A nanobody against a YdhG-like domain-containing protein

The starting design was a 123-residue nanobody that sat against the strands and loops of a YdhG-like domain-containing protein from a Flavobacteriaceae bacterium, mostly through its CDR3 loop. All structures here were modelled, and all binding effects were computed from those models rather than measured.

Target sequence, possibly one domain of the protein: MLTSASFDELLELTEEHLKPILMGLRQLILAQDPQACEVVRLGDRAASYGIGPKRMSEAYVYILPYTNWVNLGFYQGVKFLEHSQLLEGNGKRLRHIKIRTIAQLQDEELKRLLDIAIIERKAALKL

Starting nanobody: QVQLVESGGGLVQAGGSLRLSCAASGRTLSNNTMAWFRQAPGKEREFVAAVSDGDETYYADSVKGRFTISRDNAKNTVFLQMNSLKPEDTAVYYCAALFPDADTLTPESVAYWGQGTQVTVSS

In silico complex, binder last:
């Protein structure tokens, strides 16, 4: 498993029982998009994944460890509500899924939502 | 690193007013929901008031109509105007910055805490 120095710093800030979830989400995202641009922002305590490094226009998902779960966030999540009942949140565009257990990473709906989010951002940027 | 510093606490008689301030440093928090929590002796820390990045405000039922939260993003500062104070408002008041994607107004949603300021309301 390969982690960057910046991701390792996020991992250090992550509760011990959540580290397998954070690493597992990272692996799932990079498996779906090996060319993902990972940006770790320690001020937000999050890592974002996008077509490029810009959070507001180029990122499709992020991972953010809370105390008792990891948010898998979807920057355009409001567009995907008809595709899944897993999405939570009340922001203008942002939705997330709370990942509380490693077993949740086996849910095929996560992989499907990740694919939808990656495709949406590529289409939006005309790639 | 983000730091939140509260001021304006003190001793006040019931029916009086206080204005709390929270100065943020280290980064701009204009995209964060900012909140006040309080903790009375022997009790859990509880939500008091919040202001979103879109300037929407939220209040605990116990303080509605008496407290007003506001923010000044140019000064990176959050305020809590407390009117008609009651002895049960006595607590340490904490400034808080919530995670940008927080969907609850609970301590679990807080990314950064201030050190707290004491408010004591005498009868």
């Amino acid at each position: 498993m390969l982690t960057s120095a910046s991701f390792d710093e996020l991992l250090e800030l992550t509760e011990e029982h959540l580290k397998p979830i954070l690493m597992g989400l990272r692996q799932l995202i990079l498996a779906q998009d090996p060319q993902a641009c990972e940006v770790v922002r320690l001020g937000d305590r999050a890592a974002s994944y996008g077509i490029g490094p810009k959070r507001m226009s180029e990122a499709y998902v992020y991972i953010l460890p809370y105390t008792n779960w990891v948010n898998l966030g979807f920057y355009q999540g409001v567009k995907f509500l008809e595709h899944s009942q897993l999405l939570e949140g009340n922001g203008k565009r942002l939705r997330h899924i709370k990942i509380r257990t490693i077993a949740q990473l086996q849910d095929e709906e996560l992989k499907r939502l990740l694919d939808i989010a990656i495709i949406e951002r590529k289409a939006a940027l005309k790639l | 690193q983000v730091q939140l510093v509260e001021s304006g606490g003190g001793l006040v008689q019931a029916g009086g007013s206080l204005r709390l301030s929270c100065a943020a440093s280290g980064r701009t928090l204009s995209n964060n929901t900012m909140a006040w929590f309080r903790q009375a002796p022997g009790k859990e820390r509880e939500f008091v008031a919040a202001v979103s990045d879109g300037d929407e405000t939220y209040y605990a039922d116990s303080v509605k109509g008496r407290f007003t939260i506001s923010r000044d993003n140019a000064k990176n500062t959050v305020f809590l105007q407390m009117n008609s104070l009651k002895p049960e408002d006595t607590a340490v008041y904490y400034c808080a910055a919530l995670f940008p994607d927080a969907d609850t107004l609970t301590p679990e949603s807080v990314a950064y805490w201030g050190q707290g300021t004491q408010v004591t309301v005498s009868s």

Numbering runs sequentially along each chain and follows no antibody scheme. In the binder's CDR3, Phe99 lay against target Arg45, Leu64 and Tyr66, while Asp101 hydrogen-bonded to target Tyr62, Tyr66 and Asn71. Binder Asp103 made a hydrogen bond to target His96 and a salt bridge to Lys98, close to the like-charged Glu88. Binder Glu108 hydrogen-bonded to target Asn68 and rested on Trp69. Binder Ala111 had a backbone hydrogen bond to target Arg45, and binder Tyr112 bonded to the backbone of target Gly43. From CDR1, Arg27 formed a salt bridge with target Asp44. Each variant was made from, and compared with, the best design so far, called the baseline.

A111S lowered predicted affinity. The original alanine had bonded to target Arg45 through the backbone, which serine could also do, yet the variant could not be placed reliably on the target. The contacts did not explain the loss.

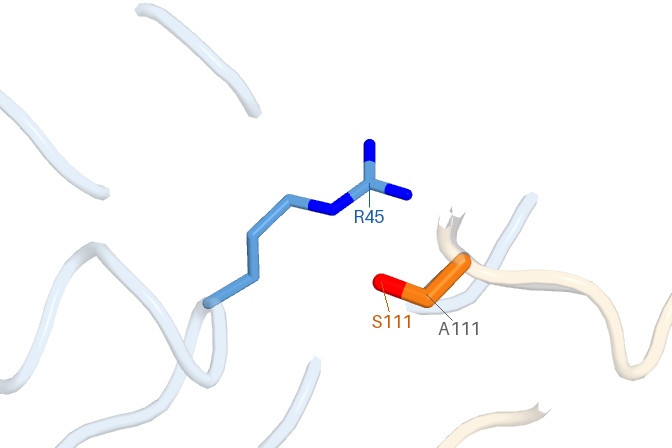
A111S overlaid on the earlier pose near target Arg45, with the old side chain in gray, the new one in orange and the target in blue. These views use one predicted model apiece and draw its polar contacts as dashes; the discussion ignores those that don't recur across predictions.

With F99G+E108D, computed binding went down sharply. Glycine removed the ring that had covered target Arg45, Leu64 and Tyr66, and aspartate shortened the side chain reaching target Asn68 and Trp69. No dependable pose emerged. Losing nonpolar packing with nothing to replace it was a plausible cause, though the two effects could not be separated.

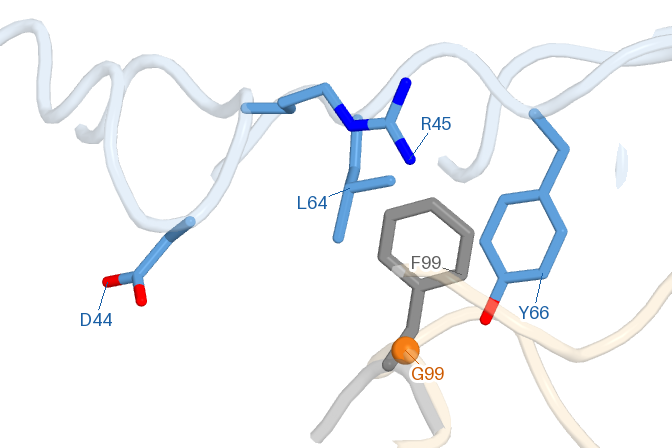
F99G overlaid on the earlier pose, with target Asp44, Arg45, Leu64 and Tyr66.

F99L+D101V was predicted to be harmful. Leucine kept binder position 99 hydrophobic but gave up the flat ring, and valine had no side-chain atoms able to accept hydrogen bonds from target Tyr62, Tyr66 and Asn71. Either loss could have mattered, and the variant's placement was uncertain.

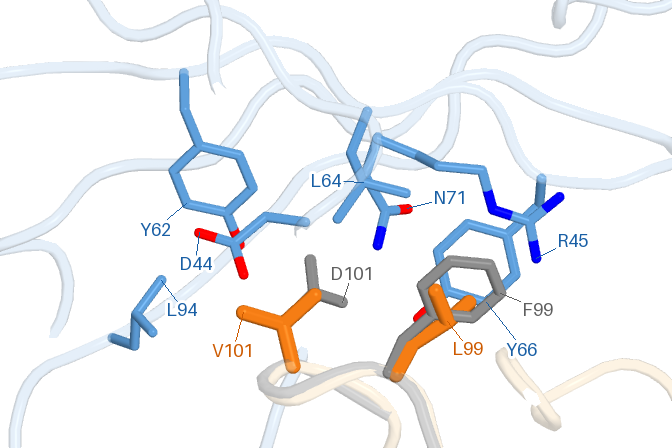
F99L+D101V on the earlier pose, among target residues including Arg45, Tyr62, Leu64, Tyr66 and Asn71.

The predicted effect of F99W+Y112N was strongly negative. Tryptophan needed more room than phenylalanine beside target Leu64 and Tyr66, while asparagine was probably too short to reach the target Gly43 backbone as tyrosine had. Without a trustworthy pose, both explanations remained conjecture.

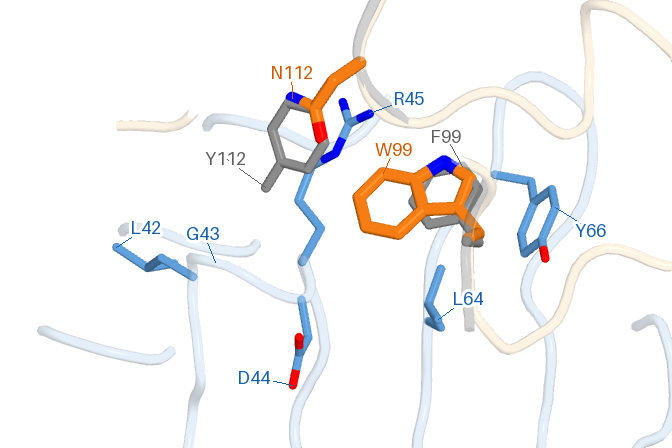
F99W+Y112N on the earlier pose, near target Leu42, Gly43, Arg45, Leu64 and Tyr66.

D101L+D103K made predicted affinity fall steeply. Leucine removed the carboxylate that had joined target Tyr62, Tyr66 and Asn71, and lysine put a positive charge where aspartate had paired with target Lys98. The binding geometry was unresolved, but the result suggested that at least one of the two acids was important.

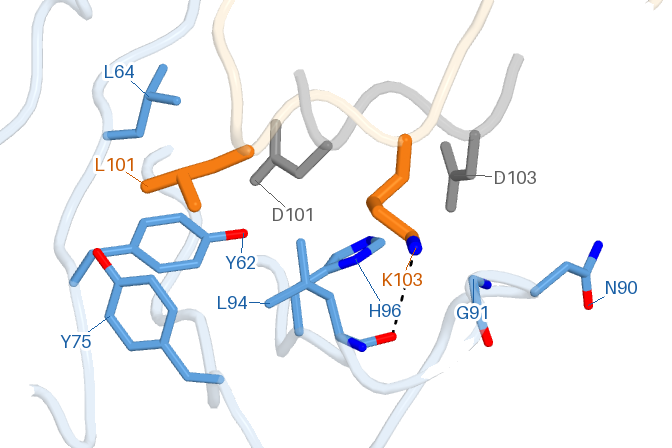
D101L+D103K with target Tyr62, Leu64, Tyr75, Asn90, Leu94 and His96.

D103G alone also brought a large decrease in predicted affinity. Glycine could supply neither the hydrogen bond and packing at target His96 nor the salt bridge to Lys98, and no convincing pose remained. Those interactions, perhaps along with a less flexible loop, apparently outweighed any repulsion from target Glu88. The starting design was still the baseline.

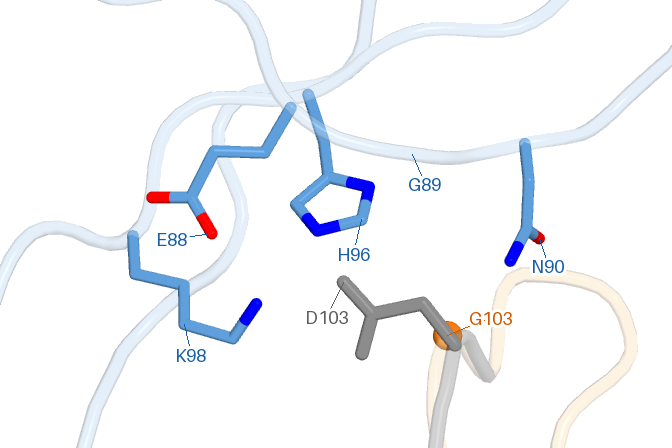
D103G on the earlier pose, beside target Glu88, Gly89, Asn90, His96 and Lys98.

F99G+P100F made predicted affinity rise steeply. Binder Pro100 had made no consistent contact, whereas Phe100 settled against target Asp44, Ala46, Tyr62, Leu64 and Leu94. Gly99 only grazed target Tyr66. Elsewhere, binder Arg27 gained packing against target Gly43, and binder Tyr112 gained a hydrogen bond to the target Leu42 backbone.

In effect, the aromatic ring had moved one position along the loop, onto a largely hydrophobic patch. That could explain why F99G was tolerated here but not alongside E108D, where nothing replaced the ring. Glycine may also have helped the loop bend, but neither substitution was tested alone. This variant became the baseline.

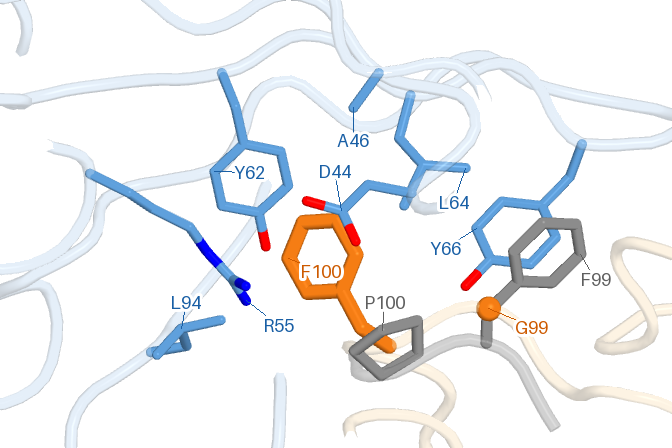
F99G+P100F with target Asp44, Ala46, Tyr62, Leu64, Tyr66 and Leu94.

F100Y+S109Q was predicted to be very harmful. Binder Tyr100 hydrogen-bonded to target Arg55 and lay against it and Leu94, losing the phenylalanine's contacts with Asp44, Ala46, Tyr62 and Leu64. Binder Gln109 packed against target Tyr66 and Trp69, where serine had only brushed Tyr66. The added hydroxyl may have drawn the ring out of the hydrophobic patch toward a polar partner.

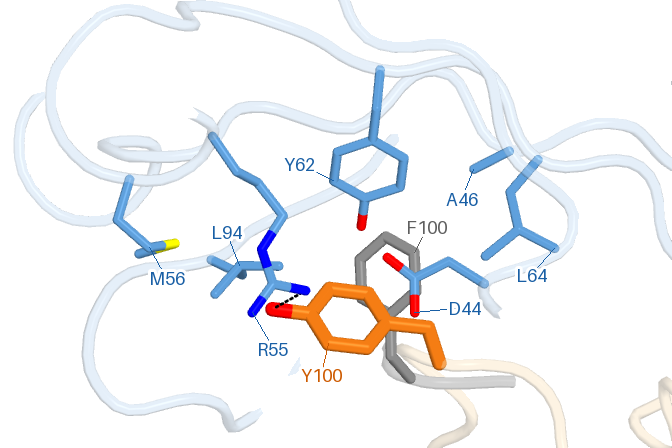
F100Y with target Asp44, Ala46, Arg55, Tyr62, Leu64 and Leu94.

When A111S was tried on this baseline, computed binding went up. Binder Ala111 now had only marginal contact with target Arg45, and serine restored the backbone hydrogen bond, although binder Phe100 lost its packing against target Ala46. In the starting design that bond had already existed, so serine may have had nothing to add there. The same substitution thus had opposite effects in two versions of the loop, and this time it was carried forward.

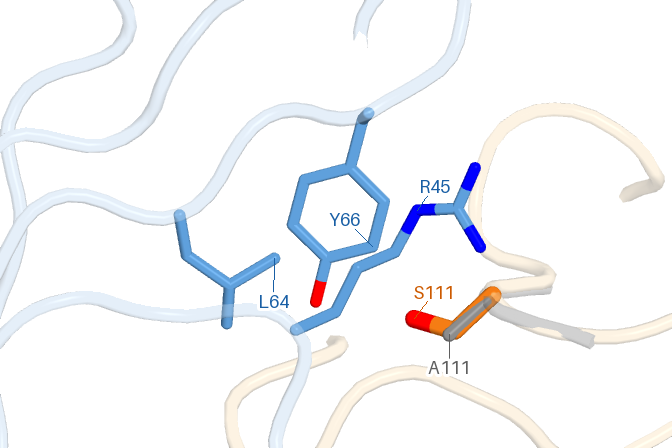
A111S with target Arg45, Leu64 and Tyr66.

T28S+L29H+E108D had a positive predicted effect. Neither Thr28 nor Leu29 in CDR1 had held a lasting contact. Now Ser28 hydrogen-bonded to target Asp44, while His29 lay against target Arg41 and Asp44 and made backbone hydrogen bonds to Asp44 and Arg55. Binder Asp108 kept the glutamate's contacts with target Asn68 and Trp69, and binder Phe100 regained target Ala46.

In exchange, binder Arg27 lost its salt bridge to target Asp44 and its contacts with Gly43. The broader CDR1 interface was a plausible source of the gain, but no single substitution could be credited. All three entered the baseline.

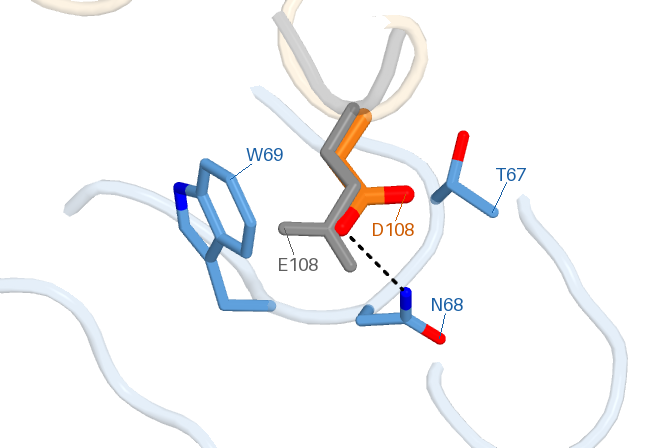
E108D with target Thr67, Asn68 and Trp69.

With S28T+D103T, predicted affinity decreased. Restoring threonine at binder position 28 lost the hydrogen bond to target Asp44 and left a faint contact with Gly43. Binder Thr103 merely skimmed target Gly89, Asn90, His96 and Lys98, without the aspartate's hydrogen bond or salt bridge. Either polar loss could have contributed.

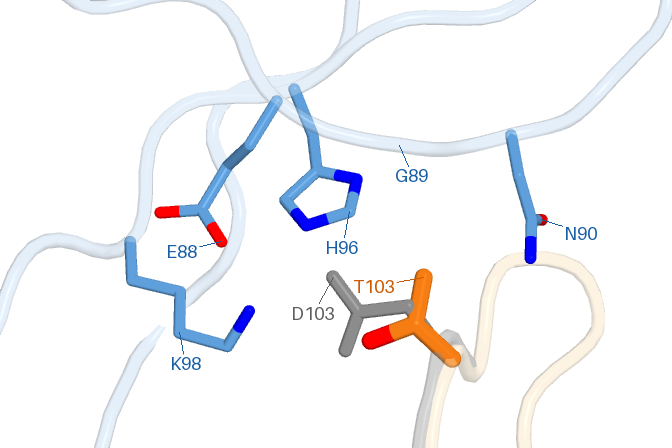
D103T with target Glu88, Gly89, Asn90, His96 and Lys98.

D101H sent computed binding down by a wide margin. Histidine packed against target Asp44, Tyr62, Leu64, Tyr75 and Leu94, with a hydrogen bond to Tyr75 and a backbone bond to Tyr62, but the aspartate's bonds to Tyr66 and Asn71 were gone. The nanobody shifted: its Phe100 left target Asp44, Ala46 and Tyr62 for Arg55 and Met56, and its Asp103 gained a backbone-to-backbone bond with target Asn90. Histidine appeared to compete for the phenylalanine's patch, so its new contacts came at the expense of better ones.

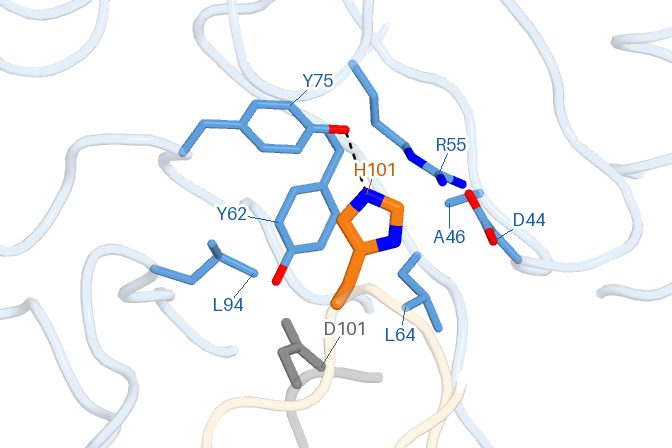
D101H with target Asp44, Tyr62, Leu64, Tyr75 and Leu94.

For F100W+S109L, the predicted effect was strongly negative. Tryptophan may have been too large for the site Phe100 occupied by target Tyr62, Leu64 and Leu94. Leucine also added bulk where serine had lightly met target Tyr66 and Trp69. The modelled complex was too uncertain to distinguish these possibilities.

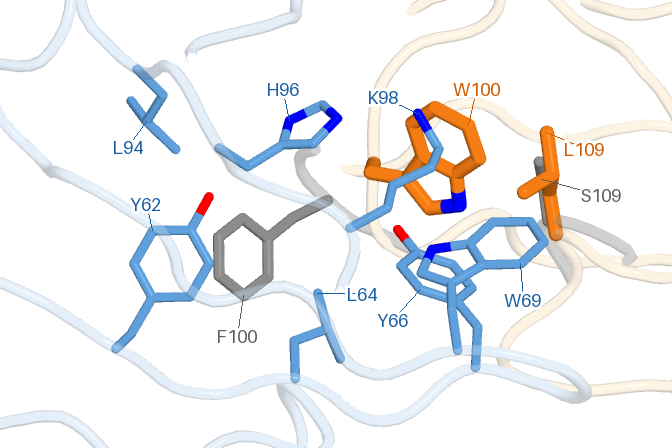
F100W+S109L on the earlier pose, near target Tyr62, Leu64, Tyr66, Trp69 and Leu94.

S28L+H29K+D103Q reduced predicted affinity. Binder Leu28 could not keep serine's hydrogen bond to target Asp44, and Lys29 retained none of histidine's contacts with target Arg41, Asp44 and Arg55. Binder Gln103 rested against target Gly89 and His96 and hydrogen-bonded to His96 and Lys98, but a neutral amide cannot form a salt bridge. Both the loosened CDR1 and the missing charge were possible costs.

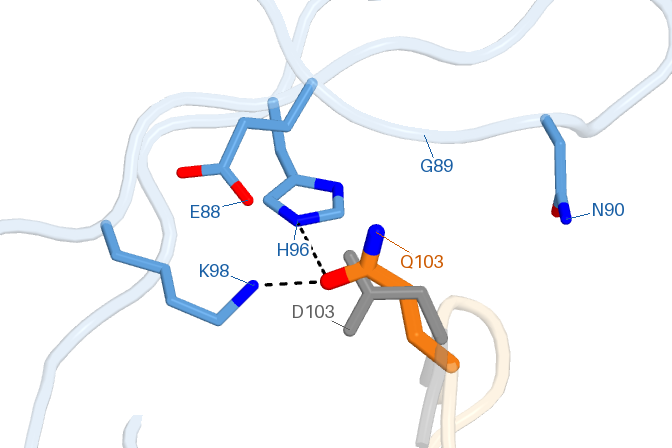
D103Q with target Glu88, Gly89, Asn90, His96 and Lys98.

D103L+S111N was predicted to be harmful. Leucine lay against target Gly89 and His96 but gave up the polar bonds to His96 and Lys98. Binder Asn111 kept the backbone bond to target Arg45 and added packing there, while binder Phe100 lost target Ala46. Nonpolar contact seemed a poor replacement for the aspartate, although asparagine could have shared the blame.

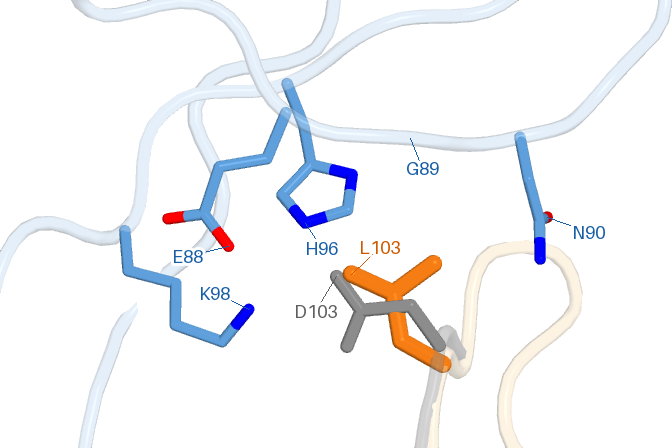
D103L with target Glu88, Gly89, Asn90, His96 and Lys98.

After D101G, predicted affinity fell sharply. The side chain that had bonded to target Tyr62, Tyr66 and Asn71 was gone, and the nanobody found no well-defined position. Since both removing this side chain and swapping it for histidine were very costly, its compact hydrogen-bond network was probably an anchor of the interface.

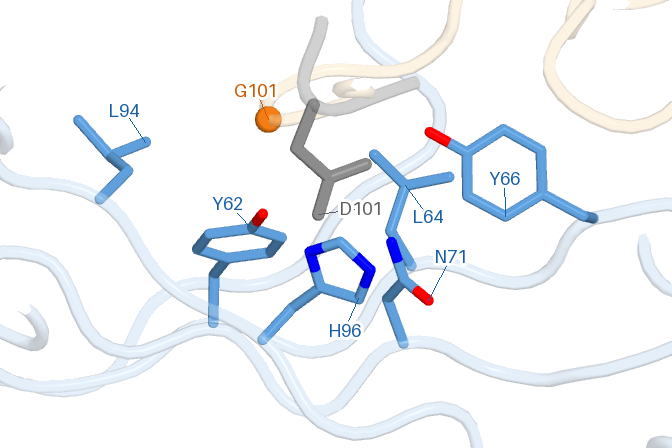
D101G on the earlier pose, with target Tyr62, Leu64, Tyr66, Asn71, Leu94 and His96.

With S109G, computed binding went down. Serine had made only glancing contact with target Tyr66 and Trp69, and glycine still brushed Tyr66, so the contacts explained little. Greater flexibility in CDR3 was one possible cause.

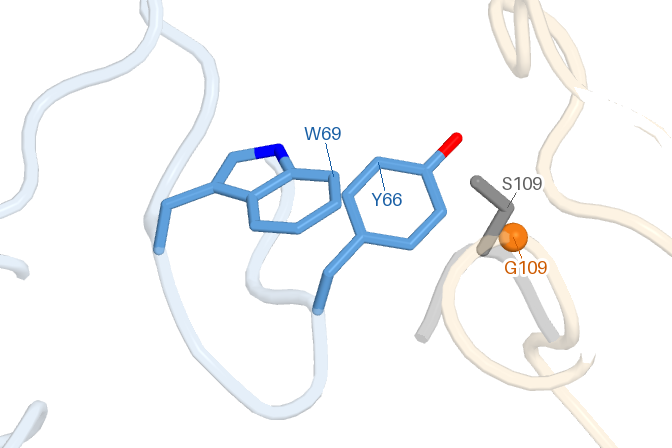
S109G with target Tyr66 and Trp69.

S28R+S111D+Y112W decreased predicted affinity. Despite its complementary charge, binder Arg28 only grazed target Asp44 and neighbouring Gly43, losing serine's hydrogen bond. Binder Asp111 kept the backbone bond to target Arg45 and packed against it without forming a salt bridge. Binder Trp112 reached target Leu13 and bonded to the Gly43 backbone, giving up tyrosine's bond to Leu42 and packing against Arg45. The individual effects could not be separated.

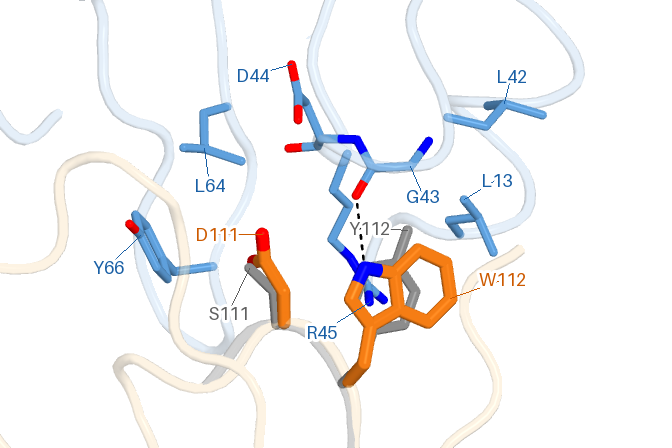
S111D+Y112W with target Leu13, Leu42, Gly43, Asp44 and Arg45.

The best design overall carried T28S+L29H+F99G+P100F+E108D+A111S. Its predicted affinity was far higher than that of the starting design, and its interface was modelled with confidence.

Final nanobody: QVQLVESGGGLVQAGGSLRLSCAASGRSHSNNTMAWFRQAPGKEREFVAAVSDGDETYYADSVKGRFTISRDNAKNTVFLQMNSLKPEDTAVYYCAALGFDADTLTPDSVSYWGQGTQVTVSS

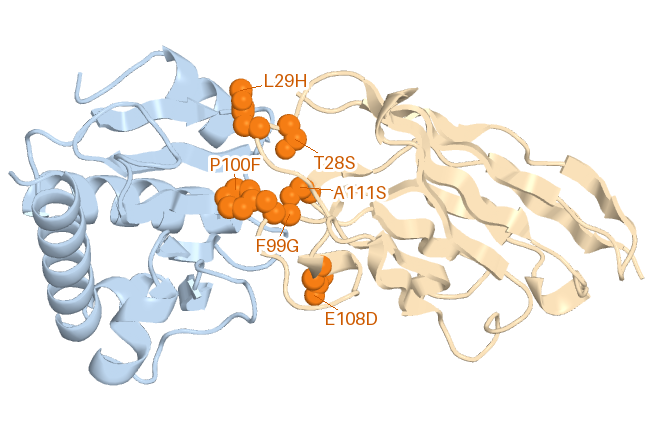
The whole final complex, with the target in pale blue, the binder in pale orange and the side chains that differ from the start as orange spheres.

Against this target, the predictions favored a CDR3 built around one aromatic ring and two short acids. Binder Phe100, accompanied by Gly99, covered the target patch around Ala46, Tyr62, Leu64 and Leu94. Binder Asp101 linked target Tyr62, Tyr66 and Asn71, and binder Asp103 engaged target His96 and Lys98. Between them, binder Ala102 made a backbone bond to target Tyr66.

Around that core, the predictions favored mostly polar residues. In CDR1, Ser28, His29 and the unchanged Ser30 gathered around target Asp44, with the latter two also bonding to target Arg55. Binder position 108 met target Asn68 and Trp69 with either acid, and serine was preferred at binder position 109 and, with Gly99 and Phe100 in place, at 111. Binder Tyr112 spanned target Leu42 and Arg45, with framework Gln1 also resting on that leucine.

The predictions argued most strongly against replacing binder Asp101 or Asp103, since every variant that did so fared worse, and they also disfavored glycine at 109. Tyrosine or tryptophan at 100, larger side chains at 28, replacements for Tyr112 and removal of the ring at 99 without adding one at 100 all accompanied losses in predicted affinity, though each was tested only alongside other substitutions.